A lysine of the target, flanked by a leucine and an alanine, sits in the middle of the site, with a helix carrying arginines and leucines on one side and a short loop on the other. The target is a DNA-binding MarR family transcriptional regulator from Thermosporothrix, possibly just one domain of it, and the binder is a 93-residue minibinder. All structures and outcomes here are computed, and none has been checked by experiment.

Target sequence: MNPRSVDELIHLYHAVLRMMQRPTLQDWLALDITLAQMKMLLLLFHERSLPVSEAAQALGVSAPTASQQIDRLVQAGLVQRIESSLDRRYTLVSLTSAGEQLISNLRQGQKEHVGQWIESLGSDERQQLCMALEVLVRLLTPANDETKQDQ

Starting binder: PDFTKVSVEDKEEFEEYLEEFEEYAEENLGEFPRNLVFEVVFYLLMYVANDLTAEEIKKILRQLMEMLEEEGLAGGEAYRAFKAILEAVEALQ

Folding the sequences together gives this model.
């Protein structure tokens, strides 16, 4: 049995990453929302509420661009503008219930795609996958990297 | 190389172009257009690997071009490169 080369393993790793992302990408491409809008929705899902200026900074766009994207999402019923309770001159933005549900559905679909993929494996294949994933977890976990403490 | 002109006979030829474009973007573009180049590289490699259809990658390219337009960057190199890539994908169909 010939061990696989480093290049072959890197190729497989990247192929797995692309294959895992494809179903999520296809799910949002089927929705009538843009990539820019998806990035805003995910930001708001994680941050709960933000001023427009902070949303712009997080996305690396100008405040006018962020405001325009937010206006489109408000019109679509996915985002709402609310007044800050601390300073009424500042407007916060957050997801509506529809916006939260849209993101929750995409996240659940991603989990189901991975789960279906795993459920299709036989017991030997599942064991092999578990062993390979445990190797990756050890490699990517900095639990015992004493050289970082010296720096 | 001139990244605003793309001539490929098959989609696998994109790989060399993308490697060079990514390196150029790291050294020569502002942060926002550079980040969009990294996204083009990721998605176009999915198209090369048959993980995206031509229609899917064209939709993504148009949206990335719109993001550049919204930031006033439609006259820049990234925009023209994305347009050239889109046209090259269309030519391969």
């Amino acid at each position: 049995m010939n061990p696989r080369s480093v290049d072959e393993l890197i190729h497989l790793y990247h192929a797995v990453l692309r294959m895992m992302q494809r179903p999520t990408l296809q799910d949002w491409l089927a929705l009538d929302i843009t990539l820019a809008q998806m990035k805003m929705l995910l930001l708001l899902f994680h941050e709960r509420s933000l001023p427009v200026s902070e949303a712009a900074q997080a996305l690396g766009v100008s405040a006018p661009t962020a405001s325009q994207q937010i206006d489109r999402l408000v019109q679509a019923g996915l985002v709402q503008r609310i007044e800050s309770s601390l300073d009424r001159r500042y407007t916060l933005v957050s997801l509506t219930s529809a916006g939260e549900q849209l993101i929750s559905n995409l996240r659940q679909g991603q989990k189901e795609h991975v789960g279906q993929w795993i459920e299709s494996l036989g017991s030997d294949e599942r064991q092999q996958l578990c062993m390979a994933l445990e190797v990756l977890v050890r490699l990517l976990t900095p639990a015992n990297d004493e050289t970082k403490q010296d720096q | 190389p001139d990244f605003t002109k793309v001539s490929v006979e098959d989609k696998e030829e994109f790989e060399e172009y993308l490697e060079e474009f990514e390196e150029y973007a790291e050294e020569n573009l502002g942060e926002f257009p550079r980040n969009l180049v990294f996204e083009v590289v990721f998605y176009l490699l999915m198209y090369v690997a048959n993980d995206l259809t031509a229609e899917e990658i064209k939709k993504i390219l148009r949206q990335l071009m719109e993001m550049l337009e919204e930031e006033g960057l439609a006259g820049g190199e990234a925009y023209r490169a994305f347009k050239a890539i889109l046209e090259a994908v269309e030519a391969l169909q």

The binder meets the site mainly through its second and third helices. The first trial, L45E/E56Q, changes both: in the starting design, L45 only grazes target R18, and E56 rests against target L29. Predicted affinity improves. E45 forms a salt bridge with R18, while Q56 stays on L29 and adds a hydrogen bond to target Q26. Either new polar contact could account for the gain, and both substitutions enter the running best.

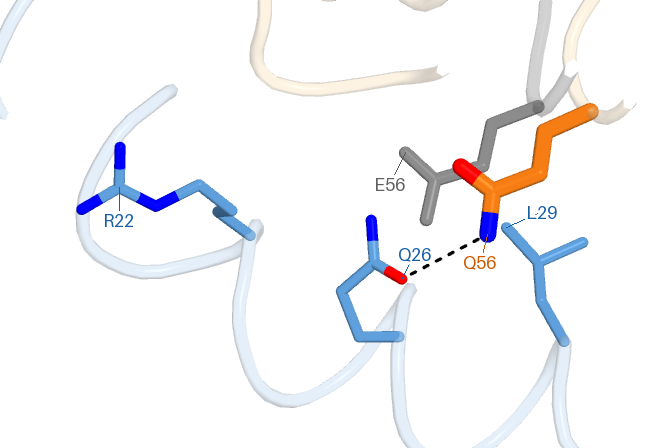
E56Q beside target R22, Q26 and L29, with the old side chain in gray, the new one in orange and the target's residues in blue. In every panel, a dashed line is a polar contact in that particular model; some don't hold up in repeat predictions, and the text doesn't count them.

In E39D/Q63L, the outgoing E39 makes a salt bridge with target K39, and Q63 lies against target T34 while hydrogen bonding to the backbone of L35. Honestly, this mutant looks like a large step backward in the prediction. No reliable binding arrangement emerges. Aspartate may be too short to reach the lysine, and leucine cannot make the side-chain hydrogen bond, but the two effects cannot be separated.

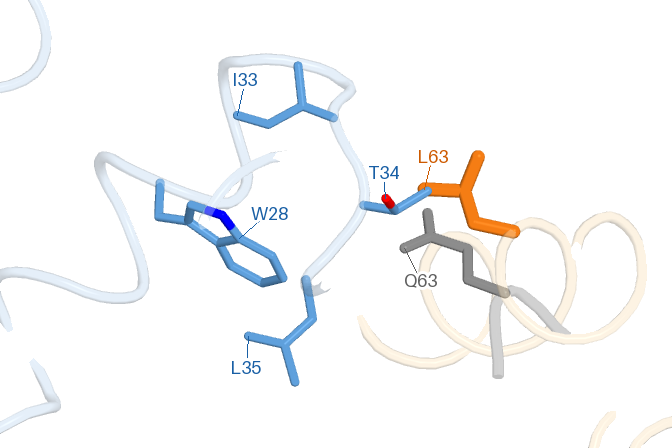
Q63L with target W28, I33, T34 and L35.

E45P/L64A replaces the binder's partner for target R18 and a leucine that leans on target L35. One would expect this variant to bind much more weakly than the running best. Neither new residue keeps a steady contact, and binder Q56 loses its hydrogen bond to target Q26, despite small additions at target G60 and K39. Proline probably strains the second helix as well as removing a charge, and alanine may leave a gap.

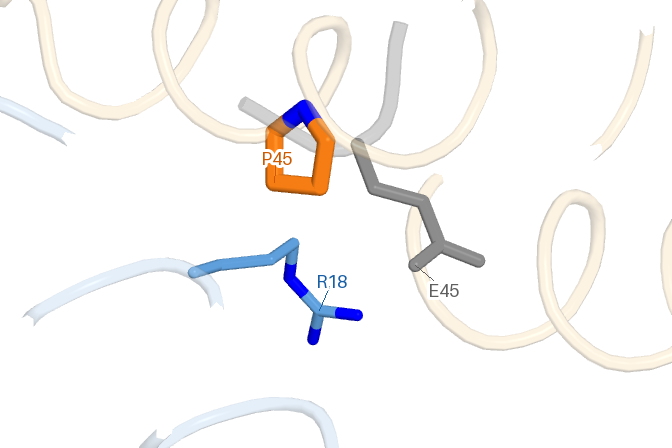
E45P with target R18.

E39Y/L64Y puts tyrosines in place of the glutamate paired with target K39 and the leucine against target L35. Modelled affinity drops sharply, and the binder cannot be placed with confidence. Lost charge pairing, crowding by the rings, or both could be responsible.

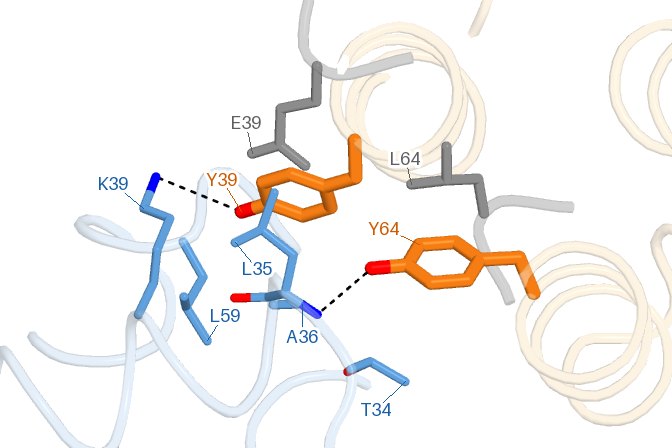
E39Y/L64Y among target T34, L35, A36, K39 and L59.

E45P/E70K alters two acids: E45, bridged to target R18, and E70, bridged to target R72 and hydrogen bonded to Q69. As computed, the mutant looks like a major setback, with no dependable model of the complex. A lysine near R72 would plausibly be repelled, though the proline is again present and might suffice to explain the loss.

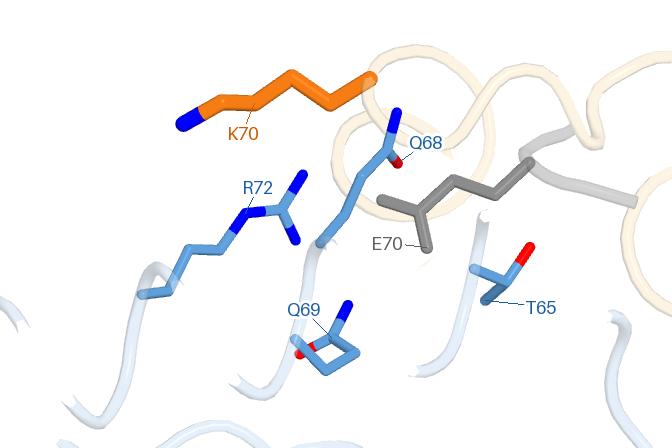
E70K, with the variant laid onto the earlier design's pose, near target T65, Q68, Q69 and R72.

I60W/M67V turns to the third helix's nonpolar contacts, where I60 touches target L29 and M67 lies across target A36 and K39. The expectation is far weaker binding. The variant finds no convincing position on the target. Tryptophan may be too bulky, while the short, branched valine may lack methionine's reach and suits a helix less well.

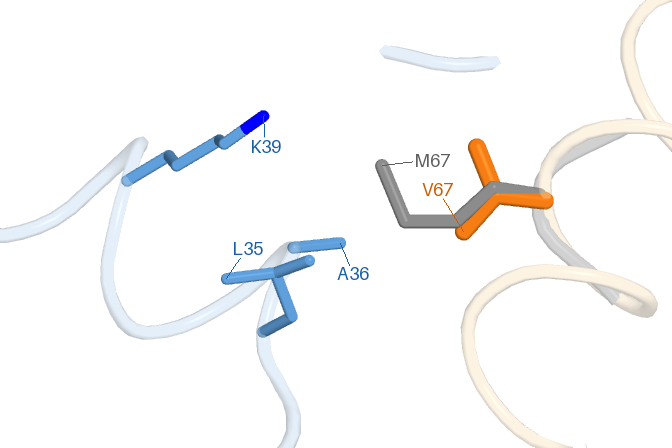
M67V with target L35, A36 and K39.

E39R/E45D changes the binder's salt bridge partners for target K39 and R18. Predicted affinity is greatly reduced, and the placement is again uncertain. Arginine facing lysine is the likelier cause, although the shortened acid at position 45 may contribute.

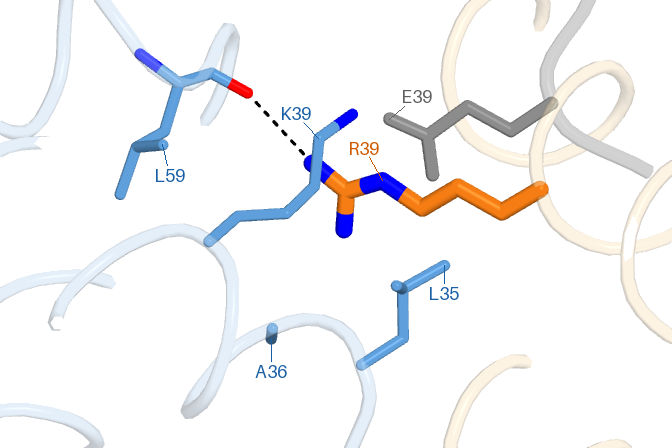
E39R with target L35, A36, K39 and L59.

E39F tests the glutamate opposite target K39 by itself. Frankly, the model makes it a long step backward, with no trustworthy complex. This isolates binder position 39 as sensitive. Since the variants carrying aspartate, tyrosine and arginine there also fare badly, the site probably wants both the charge and the length of glutamate.

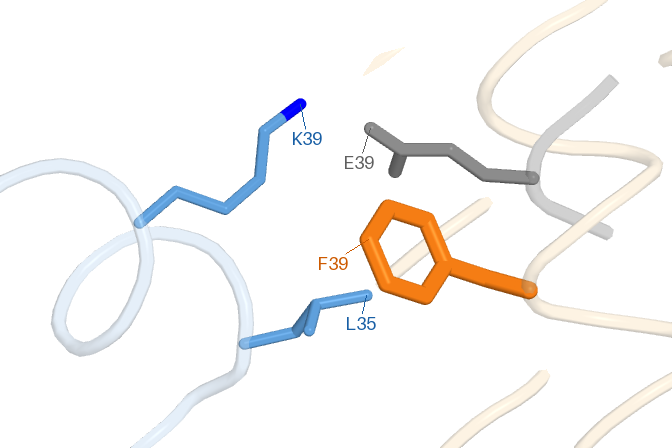
E39F with target L35 and K39.

F32Y adds a hydroxyl to the binder ring that sits on V61 in the target's loop. One would expect this variant to bind more tightly than the running best. Y32 covers target G60 as well as V61. No new hydrogen bond appears, so slightly broader packing on the loop is a possible explanation. The substitution is carried forward.

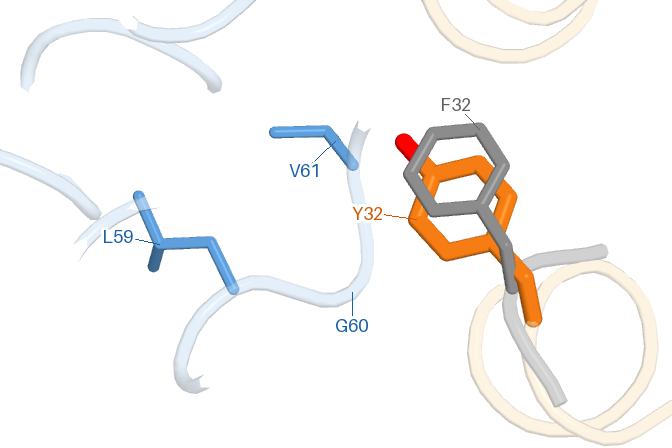
F32Y with target L59, G60 and V61.

Q56W replaces the glutamine that hydrogen bonds to target Q26 and touches L29. Computed affinity falls. W56 keeps L29 but loses Q26; binder D51 also loses its backbone hydrogen bond to Q26, and binder I60 comes off L29. The large ring seems to disturb its neighbours without adding contacts of its own.

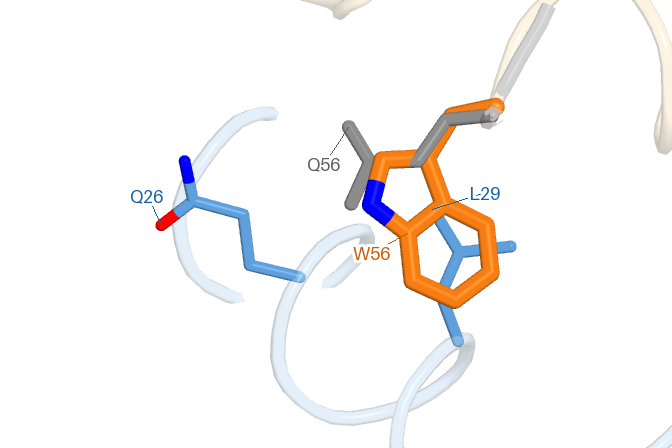
Q56W with target Q26 and L29.

Q56L/Q63D changes that same glutamine, on target Q26 and L29, along with the one that touches target T34 and bonds to the backbone of L35. In the prediction, this mutant looks like an improvement. L56 nestles among target L25, Q26, W28 and L29, and D63 keeps the backbone hydrogen bond while packing against both T34 and L35. Binder E55 now reaches target L29, and binder K59 reaches W28 and the backbone of I33, although binder D51 and I60 give up contacts.

Leucine probably fits this largely nonpolar patch well enough to make the hydrogen bond to Q26 dispensable. Aspartate may suit the backbone NH of L35, near the start of a target helix, where negative charge is often welcome. Neither can take sole credit, and both join the running best.

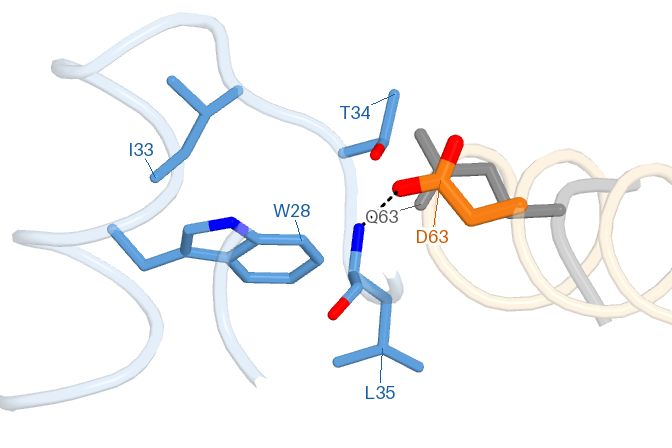
Q63D with target W28, I33, T34 and L35.

M67F swaps the methionine spanning target A36 and K39 for an aromatic ring. The variant is expected to bind far more weakly. F67 keeps A36 but trades K39 for target Q69, and binder E70 loses its backbone hydrogen bond to target T65. The rigid ring apparently cannot follow the path of the flexible methionine.

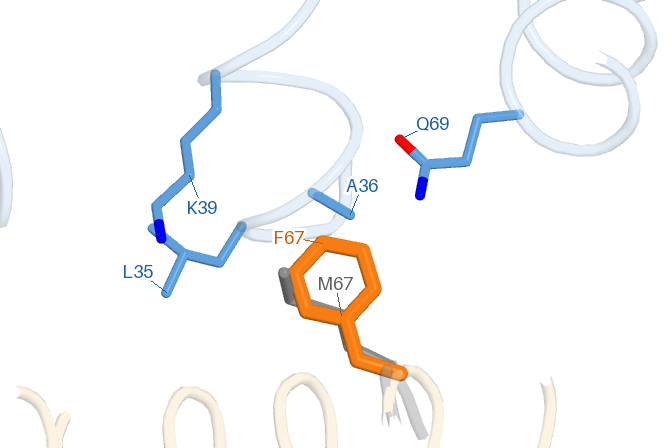
M67F with target L35, A36, K39 and Q69.

E70D shortens an acid that bridges to target R72, hydrogen bonds to Q69 and makes a backbone hydrogen bond with T65. Predicted affinity is essentially unchanged. Only the T65 bond survives, which suggests that the other interactions add little as long as an acid remains here. The running best keeps E70.

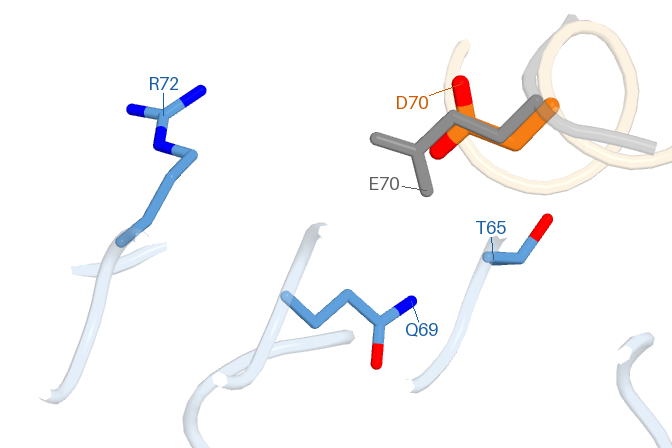
E70D with target T65, Q69 and R72.

I60V/E70H trims the isoleucine that now rests on target W28 and again replaces the glutamate serving target T65, Q69 and R72. The modelled mutant looks like a substantial step backward. V60 still touches W28 and H70 keeps only the T65 bond. Binder D51 regains target R22, but binder L56 loses W28 and binder E71 stops packing on T65. Because D70 sheds the same contacts harmlessly, looser packing around W28 or the missing negative charge is a more plausible cause.

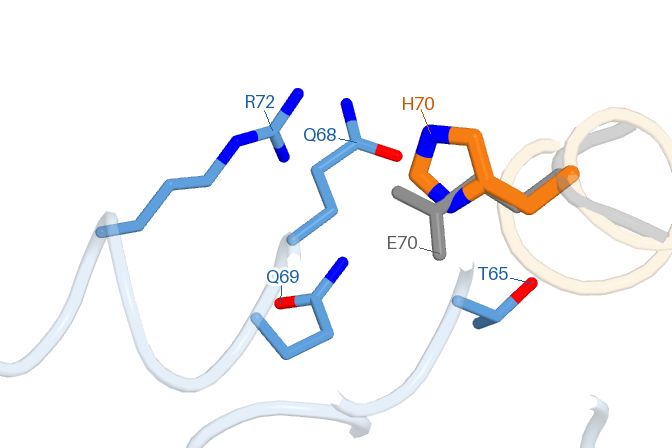
E70H with target T65, Q68, Q69 and R72.

Y32F/D63Q restores the starting residues in place of the tyrosine on target G60 and V61 and the aspartate on target T34 and L35. One would expect much weaker binding than for the running best. F32 covers the same loop residues, and Q63 keeps the backbone bond and even touches target W28, so the local contacts explain little. Elsewhere, binder E55 leaves target L29, binder K59 loses its bond to I33, and binder M67 leaves K39, hinting at a shifted third helix. The result fits the earlier gain from Y32 and a benefit from D63, without isolating the latter.

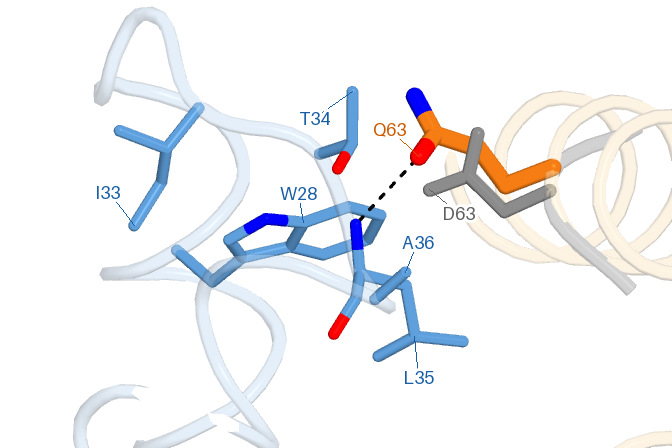
D63Q with target W28, I33, T34, L35 and A36.

The best design overall carries F32Y/L45E/E56L/Q63D. It has a confidently modelled interface and is predicted to bind far better than the start.

Final binder: PDFTKVSVEDKEEFEEYLEEFEEYAEENLGEYPRNLVFEVVFYLEMYVANDLTAELIKKILRDLMEMLEEEGLAGGEAYRAFKAILEAVEALQ

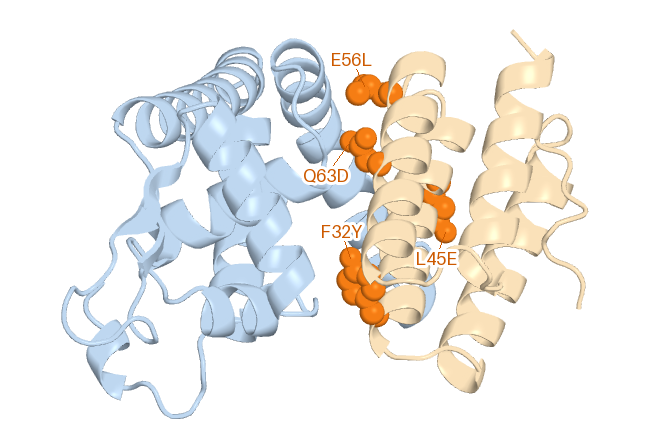
The whole final complex, with the target in pale blue, the binder in pale orange and the side chains that differ from the start as orange spheres.

For this target, the predictions favor acids facing its basic residues: glutamate at binder position 39 for K39 above all, and probably at 45 for R18. Position 70, near target R72, accepts either glutamate or aspartate. They also favor tyrosine at 32 against the target's G60 and V61 and, on evidence from paired substitutions, leucine at 56 by target L25, W28 and L29 with aspartate at 63 on the backbone of L35.

Flexible methionine is preferred at binder position 67, over target A36 and K39, and I60 and L64 are best retained, though neither is tested alone. Binder F42, Y43, M46 and E71 also line the interface but are never varied. The predictions argue against large aromatics at 39, 56 and 67 and, less directly, against them at 60 and 64, against proline at 45, and against positive charge opposite the target's K39 or R72.